# Nanobody mutations against a VapC9 PIN-like domain

The target is the VapC9 PIN-like domain-containing protein of Ignisphaera aggregans.

Target sequence: MEISWMGASSRLDKLNCIAVVDTSIILLISLKEASLDDLINLIPSCNIAILTPILDELKAIASKNNTKKSYIAKWALENLLKFFSIIEISVSKQKDVDDIIIEFVDSIKNTKKTLIVTADLELKKKALERGINVIWYRKERRGFEILVNEL

Starting nanobody, numbered sequentially along the chain: QVQLVESGGGLVQAGDSLRLACAASGILLKFATVGWFRQAPGKEREYIARIESVGDKPYYADSVKGRYTISRDNAKNTAYLQMNSLKPEDTANYYCAAALQIIIGGRRVGIVYWGQGTQVTVSS

The two are predicted to dock like this:
Amino acid sequence: MEISWMGASSRLDKLNCIAVVDTSIILLISLKEASLDDLINLIPSCNIAILTPILDELKAIASKNNTKKSYIAKWALENLLKFFSIIEISVSKQKDVDDIIIEFVDSIKNTKKTLIVTADLELKKKALERGINVIWYRKERRGFEILVNEL
Amino acid sequence: QVQLVESGGGLVQAGDSLRLACAASGILLKFATVGWFRQAPGKEREYIARIESVGDKPYYADSVKGRYTISRDNAKNTAYLQMNSLKPEDTANYYCAAALQIIIGGRRVGIVYWGQGTQVTVSS
């Protein structure tokens, strides 16, 4: 990919908040169980983003033989990605995607407002242990809530 | 805040070697593309080397190819520029930069952080 060294304009340099969405949330939105509009309205000042390893994970799910989950992932790839920013990163080792999300967010959390959006209990736990703000999707309420870790 | 701090510059003689370092804080270089630039007095900034976060294949400008080597130590969160066979024409202020690439609305945008520079002076 071509590298852009023209720094972000004042408009783009002013990303005030980055909300990183994991695969669980994308699949729930594709199923119409979670609402992207509700998420946007909860955090209107944040840029809603995925990391490229999340994109790759979604592609891997979509490539599986004819499962319900593979069709949900295919629909998301075709219809939802245009609504997310994509942060292009790579890792030289095959790592757990949750650990990549945590490491990336942890690395910038003191210089940009960041949070993780998830319905995955393990990722929620890891994020809260690191003092990362979480937006949690609760299936029983069919909605998002903000979890703040006060350490 | 994100900071990139260059070091290792100085005064050397033609034919000498120097190793520049670019230490980062507030960002992990493993997630970034690192570039080296230089600016001689009265001239425009020249892009001279790049190491991407993926693929490890570096880029070098023709003016330095074969003499300079870019590398990265992710454990130290530091990038390096090894400069060999230095010439008086290499005299410049050397800058590192780190870029995160983000796609917003279908457009690729770089979030770019710059160091303040380190002076390299090569005498005859």

All structures and binding outcomes here are predictions from modelling, not measurements.

## Round 1: valine 109 to leucine

Binder Val109, in CDR3, rests against target Ala8. Compared with the starting design, the first incumbent, leucine produces looser predicted binding. Leu109 loses the Ala8 contact and only grazes target Arg11, suggesting that the longer side chain fits this spot poorly. Valine stays.

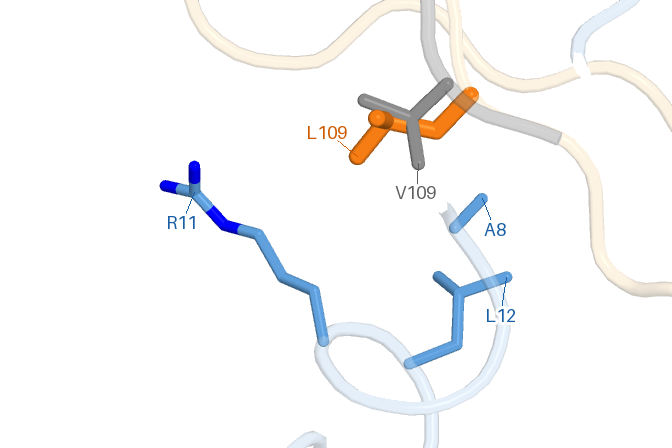
Valine 109 to leucine, with the old side chain in gray, the new one in orange and target Ala8, Arg11 and Leu12 in blue. Only one of the repeated predictions is pictured each time, with dashes for its possible hydrogen bonds; the description keeps to bonds found in a majority of the models.

## Round 2: alanine 32 to phenylalanine

Binder Ala32, in CDR1, has no stable contact with the target. Phenylalanine is predicted to make the binder more potent than the incumbent. Phe32 makes no stable contact either, but binder Leu100 now packs against target Ile87 and Phe104, while binder Ile102 leaves target Ser85. The benefit is probably indirect, with the ring perhaps positioning CDR3 against this hydrophobic patch. The mutant becomes the incumbent.

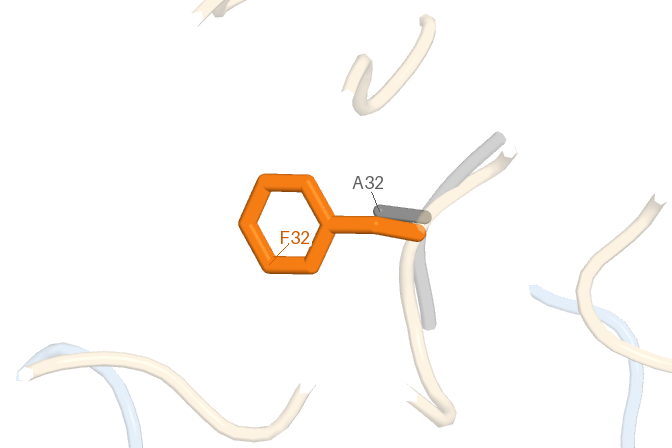
Alanine 32 to phenylalanine, with no target residue near enough to be drawn.

## Round 3: threonine 33 to serine

Binder Thr33, in CDR1, lies against target Trp5. In the model, the serine mutant looks about level with the incumbent. Ser33 only brushes target Ile3 and Trp5, and binder Val2 loses target Thr111. Threonine's methyl group appears to contribute little, but removing it gains nothing, so threonine stays.

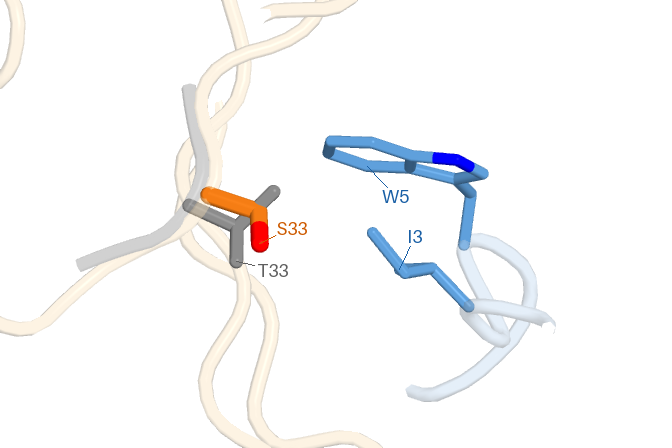
Threonine 33 to serine, shown with target Ile3 and Trp5.

## Round 4: isoleucine 111 to valine

Binder Ile111, in CDR3, contacts target Leu12. Valine gives predicted binding about equivalent to the incumbent's. The shorter side chain still reaches Leu12, which may explain the tolerance. Binder Val109 gains target Arg11, while binder Gln101 loses its hydrogen bond to the backbone of target Ser4. Isoleucine is retained.

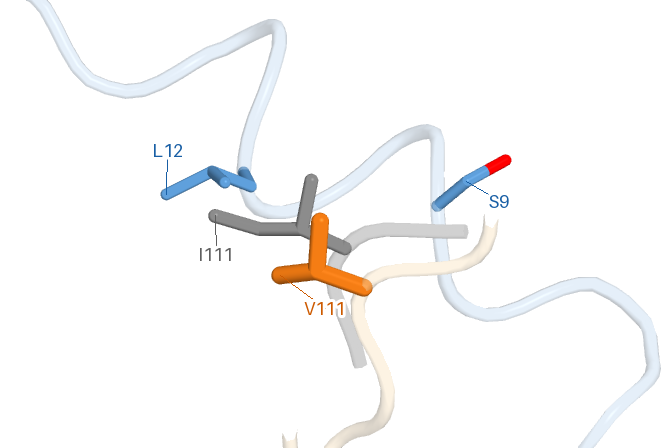
Isoleucine 111 to valine, shown with target Ser9 and Leu12.

## Round 5: alanine 99 to tyrosine

Binder Ala99, in CDR3, sits against target Trp5. Tyrosine is expected to render the binder less potent than the incumbent. Tyr99 reaches target Ile3, Trp5 and Ala8, and new contacts form elsewhere, including with target Met6. However, binder Tyr47, Val54 and Leu100 lose their packing against target Trp5, Val91 and Phe104, respectively. The large ring probably shifts an interface that alanine allows to close. Alanine stays.

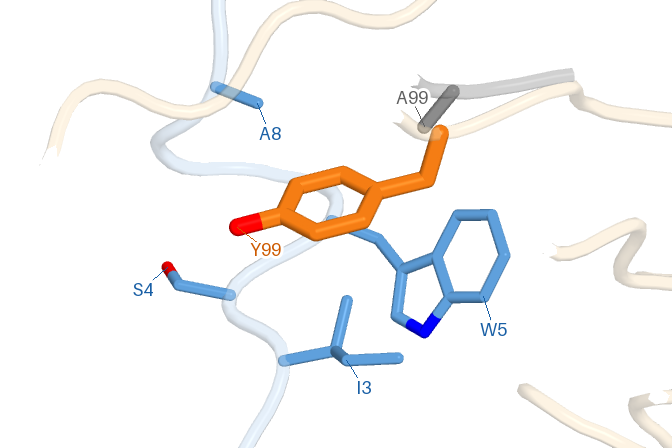
Alanine 99 to tyrosine, shown with target Ile3, Ser4, Trp5 and Ala8.

## Round 6: glycine 110 to alanine

Binder Gly110, in CDR3, lightly touches target Ser4, Gly7, Ala8 and Leu12. The alanine mutant is a predicted improvement on the incumbent. Ala110 itself only skims target Ile3, Ser4, Ala8 and Ser9. Elsewhere, binder Ala99 gains target Ile3 and framework Trp114 gains target Trp5 and Met6, although binder Gln101 loses its hydrogen bond to the target Ser4 backbone. Alanine is less flexible than glycine and may steady the loop against the target's N-terminal segment. The new incumbent carries both Phe32 and Ala110.

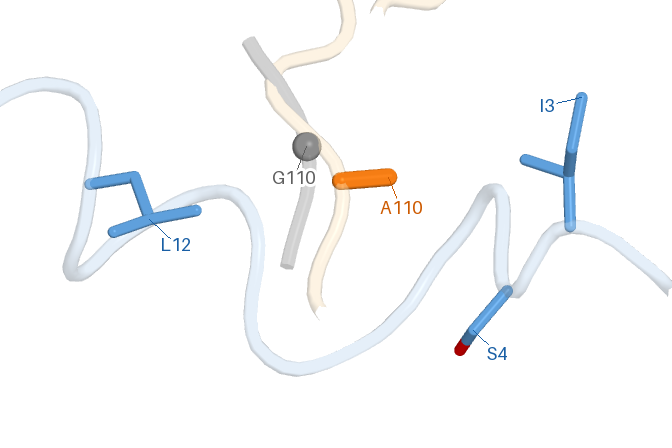
Glycine 110 to alanine, shown with target Ile3, Ser4 and Leu12.

## Round 7: isoleucine 103 to phenylalanine

Binder Ile103, in CDR3, forms a backbone hydrogen bond with Ile86 in a target strand and packs against target Ile86 and Glu88. Phenylalanine produces looser modelled binding than the incumbent. The hydrogen bond and Glu88 contact survive, but packing on Ile86 does not. Binder Arg108 gains a hydrogen bond to the target Glu2 backbone, while packing on target Met1, Ile3 and Met6 diminishes. A β-branched side chain likely suits this strand pairing better, and isoleucine is kept.

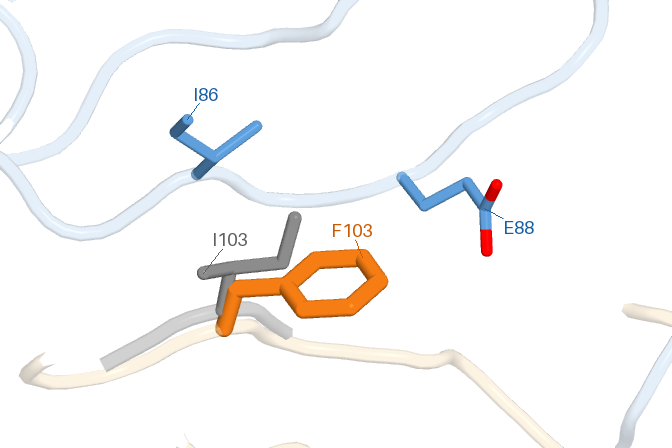
Isoleucine 103 to phenylalanine, shown with target Ile86 and Glu88.

## Round 8: valine 112 to tyrosine

Binder Val112, in CDR3, packs against target Trp5. Tyrosine is predicted to leave the binder far less potent than the incumbent. Tyr112 contacts target Ser4, Trp5 and Ala8 and hydrogen-bonds to the Ser4 backbone, while binder Trp114 loses target Met6. The added contacts do not account for so large a decline, though crowding near Trp5 might. Valine stays.

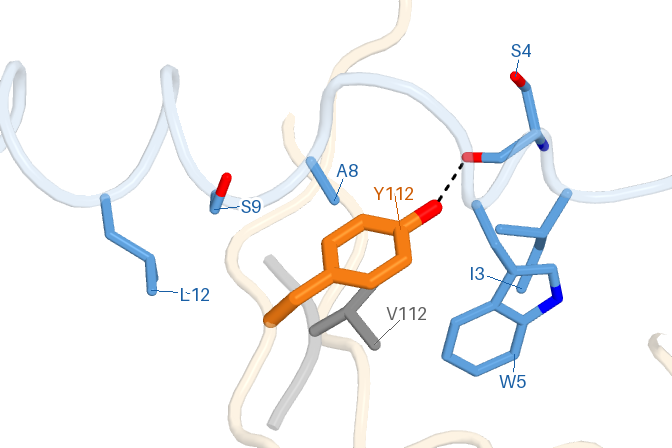
Valine 112 to tyrosine, shown with target Ile3, Ser4, Trp5, Ala8, Ser9 and Leu12.

## Round 9: threonine 33 to serine

This mutation recurs with Ala110 in place, where binder Thr33 contacts both target Ile3 and Trp5. The serine mutant looks comparable to the incumbent in predicted binding. Ser33 again makes only glancing contact with these residues, reinforcing the inference that the methyl group is dispensable. The incumbent is unchanged.

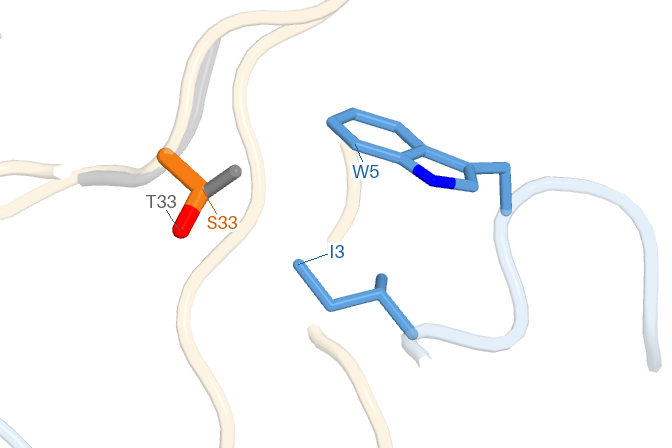
Threonine 33 to serine, shown with target Ile3 and Trp5.

## Round 10: isoleucine 111 to asparagine

Binder Ile111 still rests on target Leu12. Asparagine yields computed binding roughly equal to the incumbent's. Asn111 retains that contact and hydrogen-bonds to target Ser10 and the backbone of target Arg11 and Leu12. Nearby binder residues also gain contacts with this stretch, but binder Leu100 loses target Phe104 and binder Ile102 loses target Ile87. The gains and losses may cancel. Isoleucine stays.

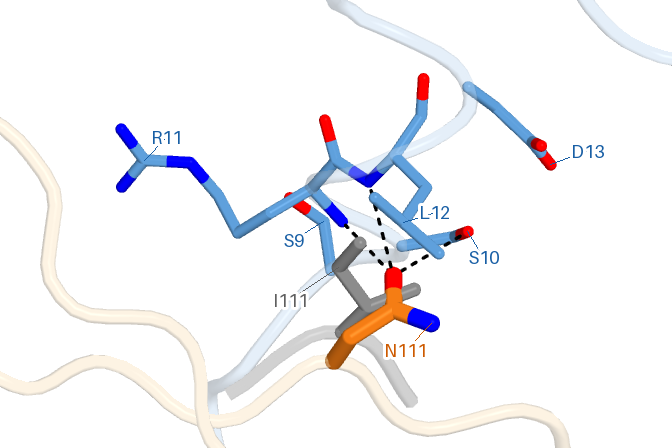
Isoleucine 111 to asparagine, shown with target Ser9, Ser10, Arg11, Leu12 and Asp13.

## Round 11: phenylalanine 31 to tyrosine

Binder Phe31, in CDR1, nestles among target Ile89, Val91, Glu103 and Phe104. Tyrosine is expected to make the binder less potent than the incumbent. Tyr31 keeps all these contacts and adds a hydrogen bond to Glu103. Removing water from a hydroxyl in this largely nonpolar site may cost more than the bond returns. Phenylalanine is retained.

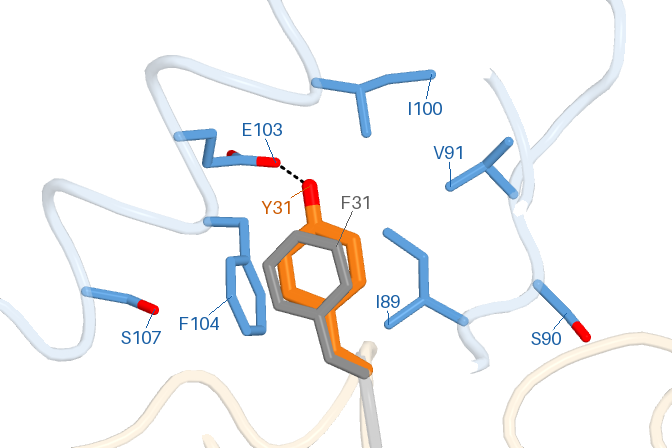
Phenylalanine 31 to tyrosine, shown with target Ile89, Ser90, Val91, Ile100, Glu103, Phe104 and Ser107.

## Round 12: leucine 28 to lysine

Binder Leu28, in CDR1, lies along a target helix at Glu103 and Ser107. In the model, the lysine mutant is a step back from the incumbent. Lys28 keeps Ser107 but loses Glu103, forming no salt bridge despite their opposite charges. Binder Phe31 gains target Ser107, and binder Arg108 loses target Met1. Nonpolar packing seems more useful here than positive charge, and leucine stays.

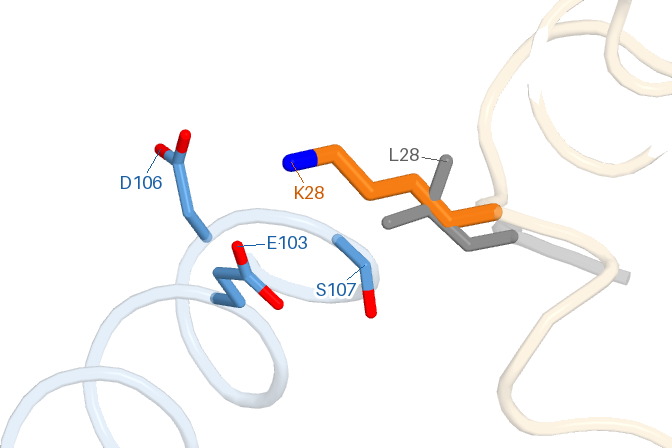
Leucine 28 to lysine, shown with target Glu103, Asp106 and Ser107.

## Round 13: valine 112 to glutamate

Binder Val112 remains against target Trp5. Glutamate produces much looser predicted binding than the incumbent. Glu112 still contacts Trp5 and hydrogen-bonds to its backbone, but binder Gln101 loses target Ile3 and binder Arg108 loses target Met1. A long, charged side chain probably sits poorly in the nonpolar surroundings of Trp5. Valine is kept.

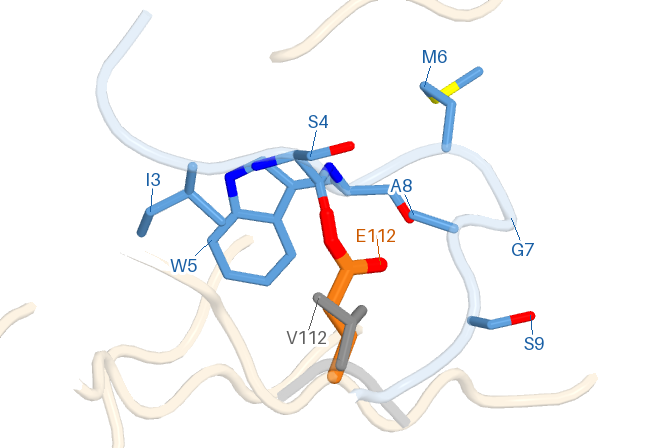
Valine 112 to glutamate, shown with target Ile3 through Ser9.

## Round 14: valine 112 to phenylalanine

Phenylalanine replaces the same binder valine that packs on target Trp5. The mutation is predicted to render the binder less potent than the incumbent. Phe112 only grazes target Ser4, Trp5, Gly7, Ala8 and Ser9, and binder Trp114 loses target Met6. The decline is smaller than with tyrosine or glutamate, suggesting that extra size is unfavorable and polarity compounds it. Valine stays.

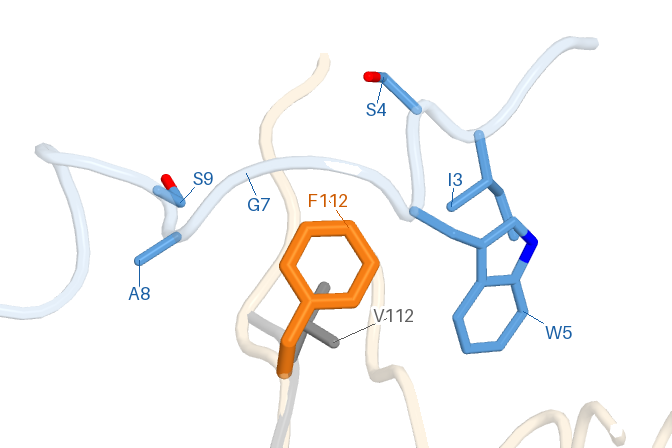
Valine 112 to phenylalanine, shown with target Ile3, Ser4, Trp5, Gly7, Ala8 and Ser9.

## Round 15: phenylalanine 31 to asparagine

Binder Phe31 occupies the site formed by target Ile89, Val91, Glu103 and Phe104. The asparagine mutant looks like a major step back from the incumbent in predicted binding. The model cannot place it reliably on the target, so its contacts are unknown. Together with the tyrosine result, this suggests that the nonpolar ring anchors the binder. Phenylalanine stays.

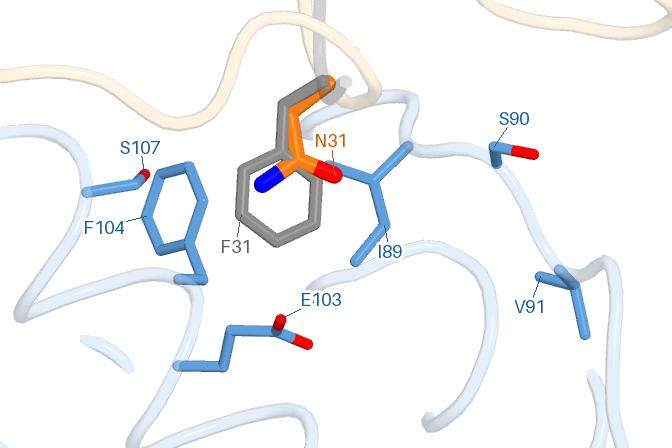
Phenylalanine 31 to asparagine, shown with target Ile89, Ser90, Val91, Glu103, Phe104 and Ser107.

## Alanine 32 to phenylalanine with glycine 110 to alanine

The best design overall carries these two mutations. It is predicted to bind far better than the starting nanobody, with moderate confidence in the modelled interface.

Final sequence: QVQLVESGGGLVQAGDSLRLACAASGILLKFFTVGWFRQAPGKEREYIARIESVGDKPYYADSVKGRYTISRDNAKNTAYLQMNSLKPEDTANYYCAAALQIIIGGRRVAIVYWGQGTQVTVSS

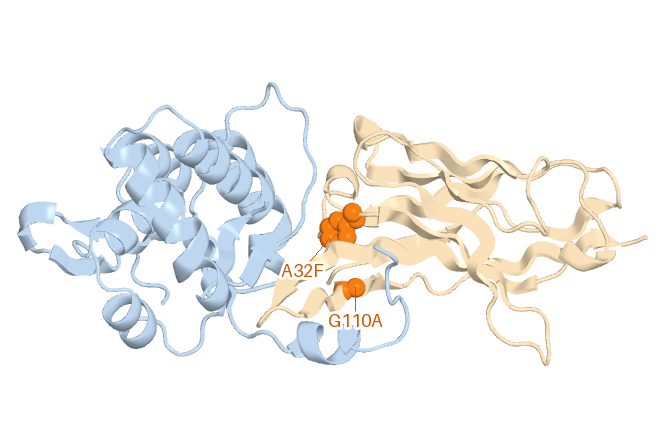
The final complex, with the target in pale blue, the binder in pale orange and side chains that differ from the start as orange spheres.

## What the predictions favor

The predictions favor nonpolar packing at two target sites. Around target Trp5 lie binder Thr33, Phe37, Ala97, Ala99, Val112 and Trp114, with small side chains preferred at 99 and 112. At target Ile89, Val91, Glu103 and Phe104, phenylalanine is preferred at binder position 31, supported by Leu28 on the helix and Leu100 against target Ile87 and Phe104.

Binder Gln101 and Ile103 pair through their backbones with target Glu88 and Ile86, and position 103 favors isoleucine over phenylalanine. Binder Lys30 and Arg108 form salt bridges with target Glu103 and Glu88, although neither is tested by mutation.

Binder Phe32 and Ala110 appear to help by shaping the loops rather than through their own contacts. Position 33 tolerates serine, and 111 tolerates valine or asparagine. The models disfavor aromatic rings at binder positions 99, 103 and 112, leucine at 109, added polarity at 31, lysine at 28 and glutamate at 112. A new hydrogen bond alone is a poor guide to better predicted binding against this target.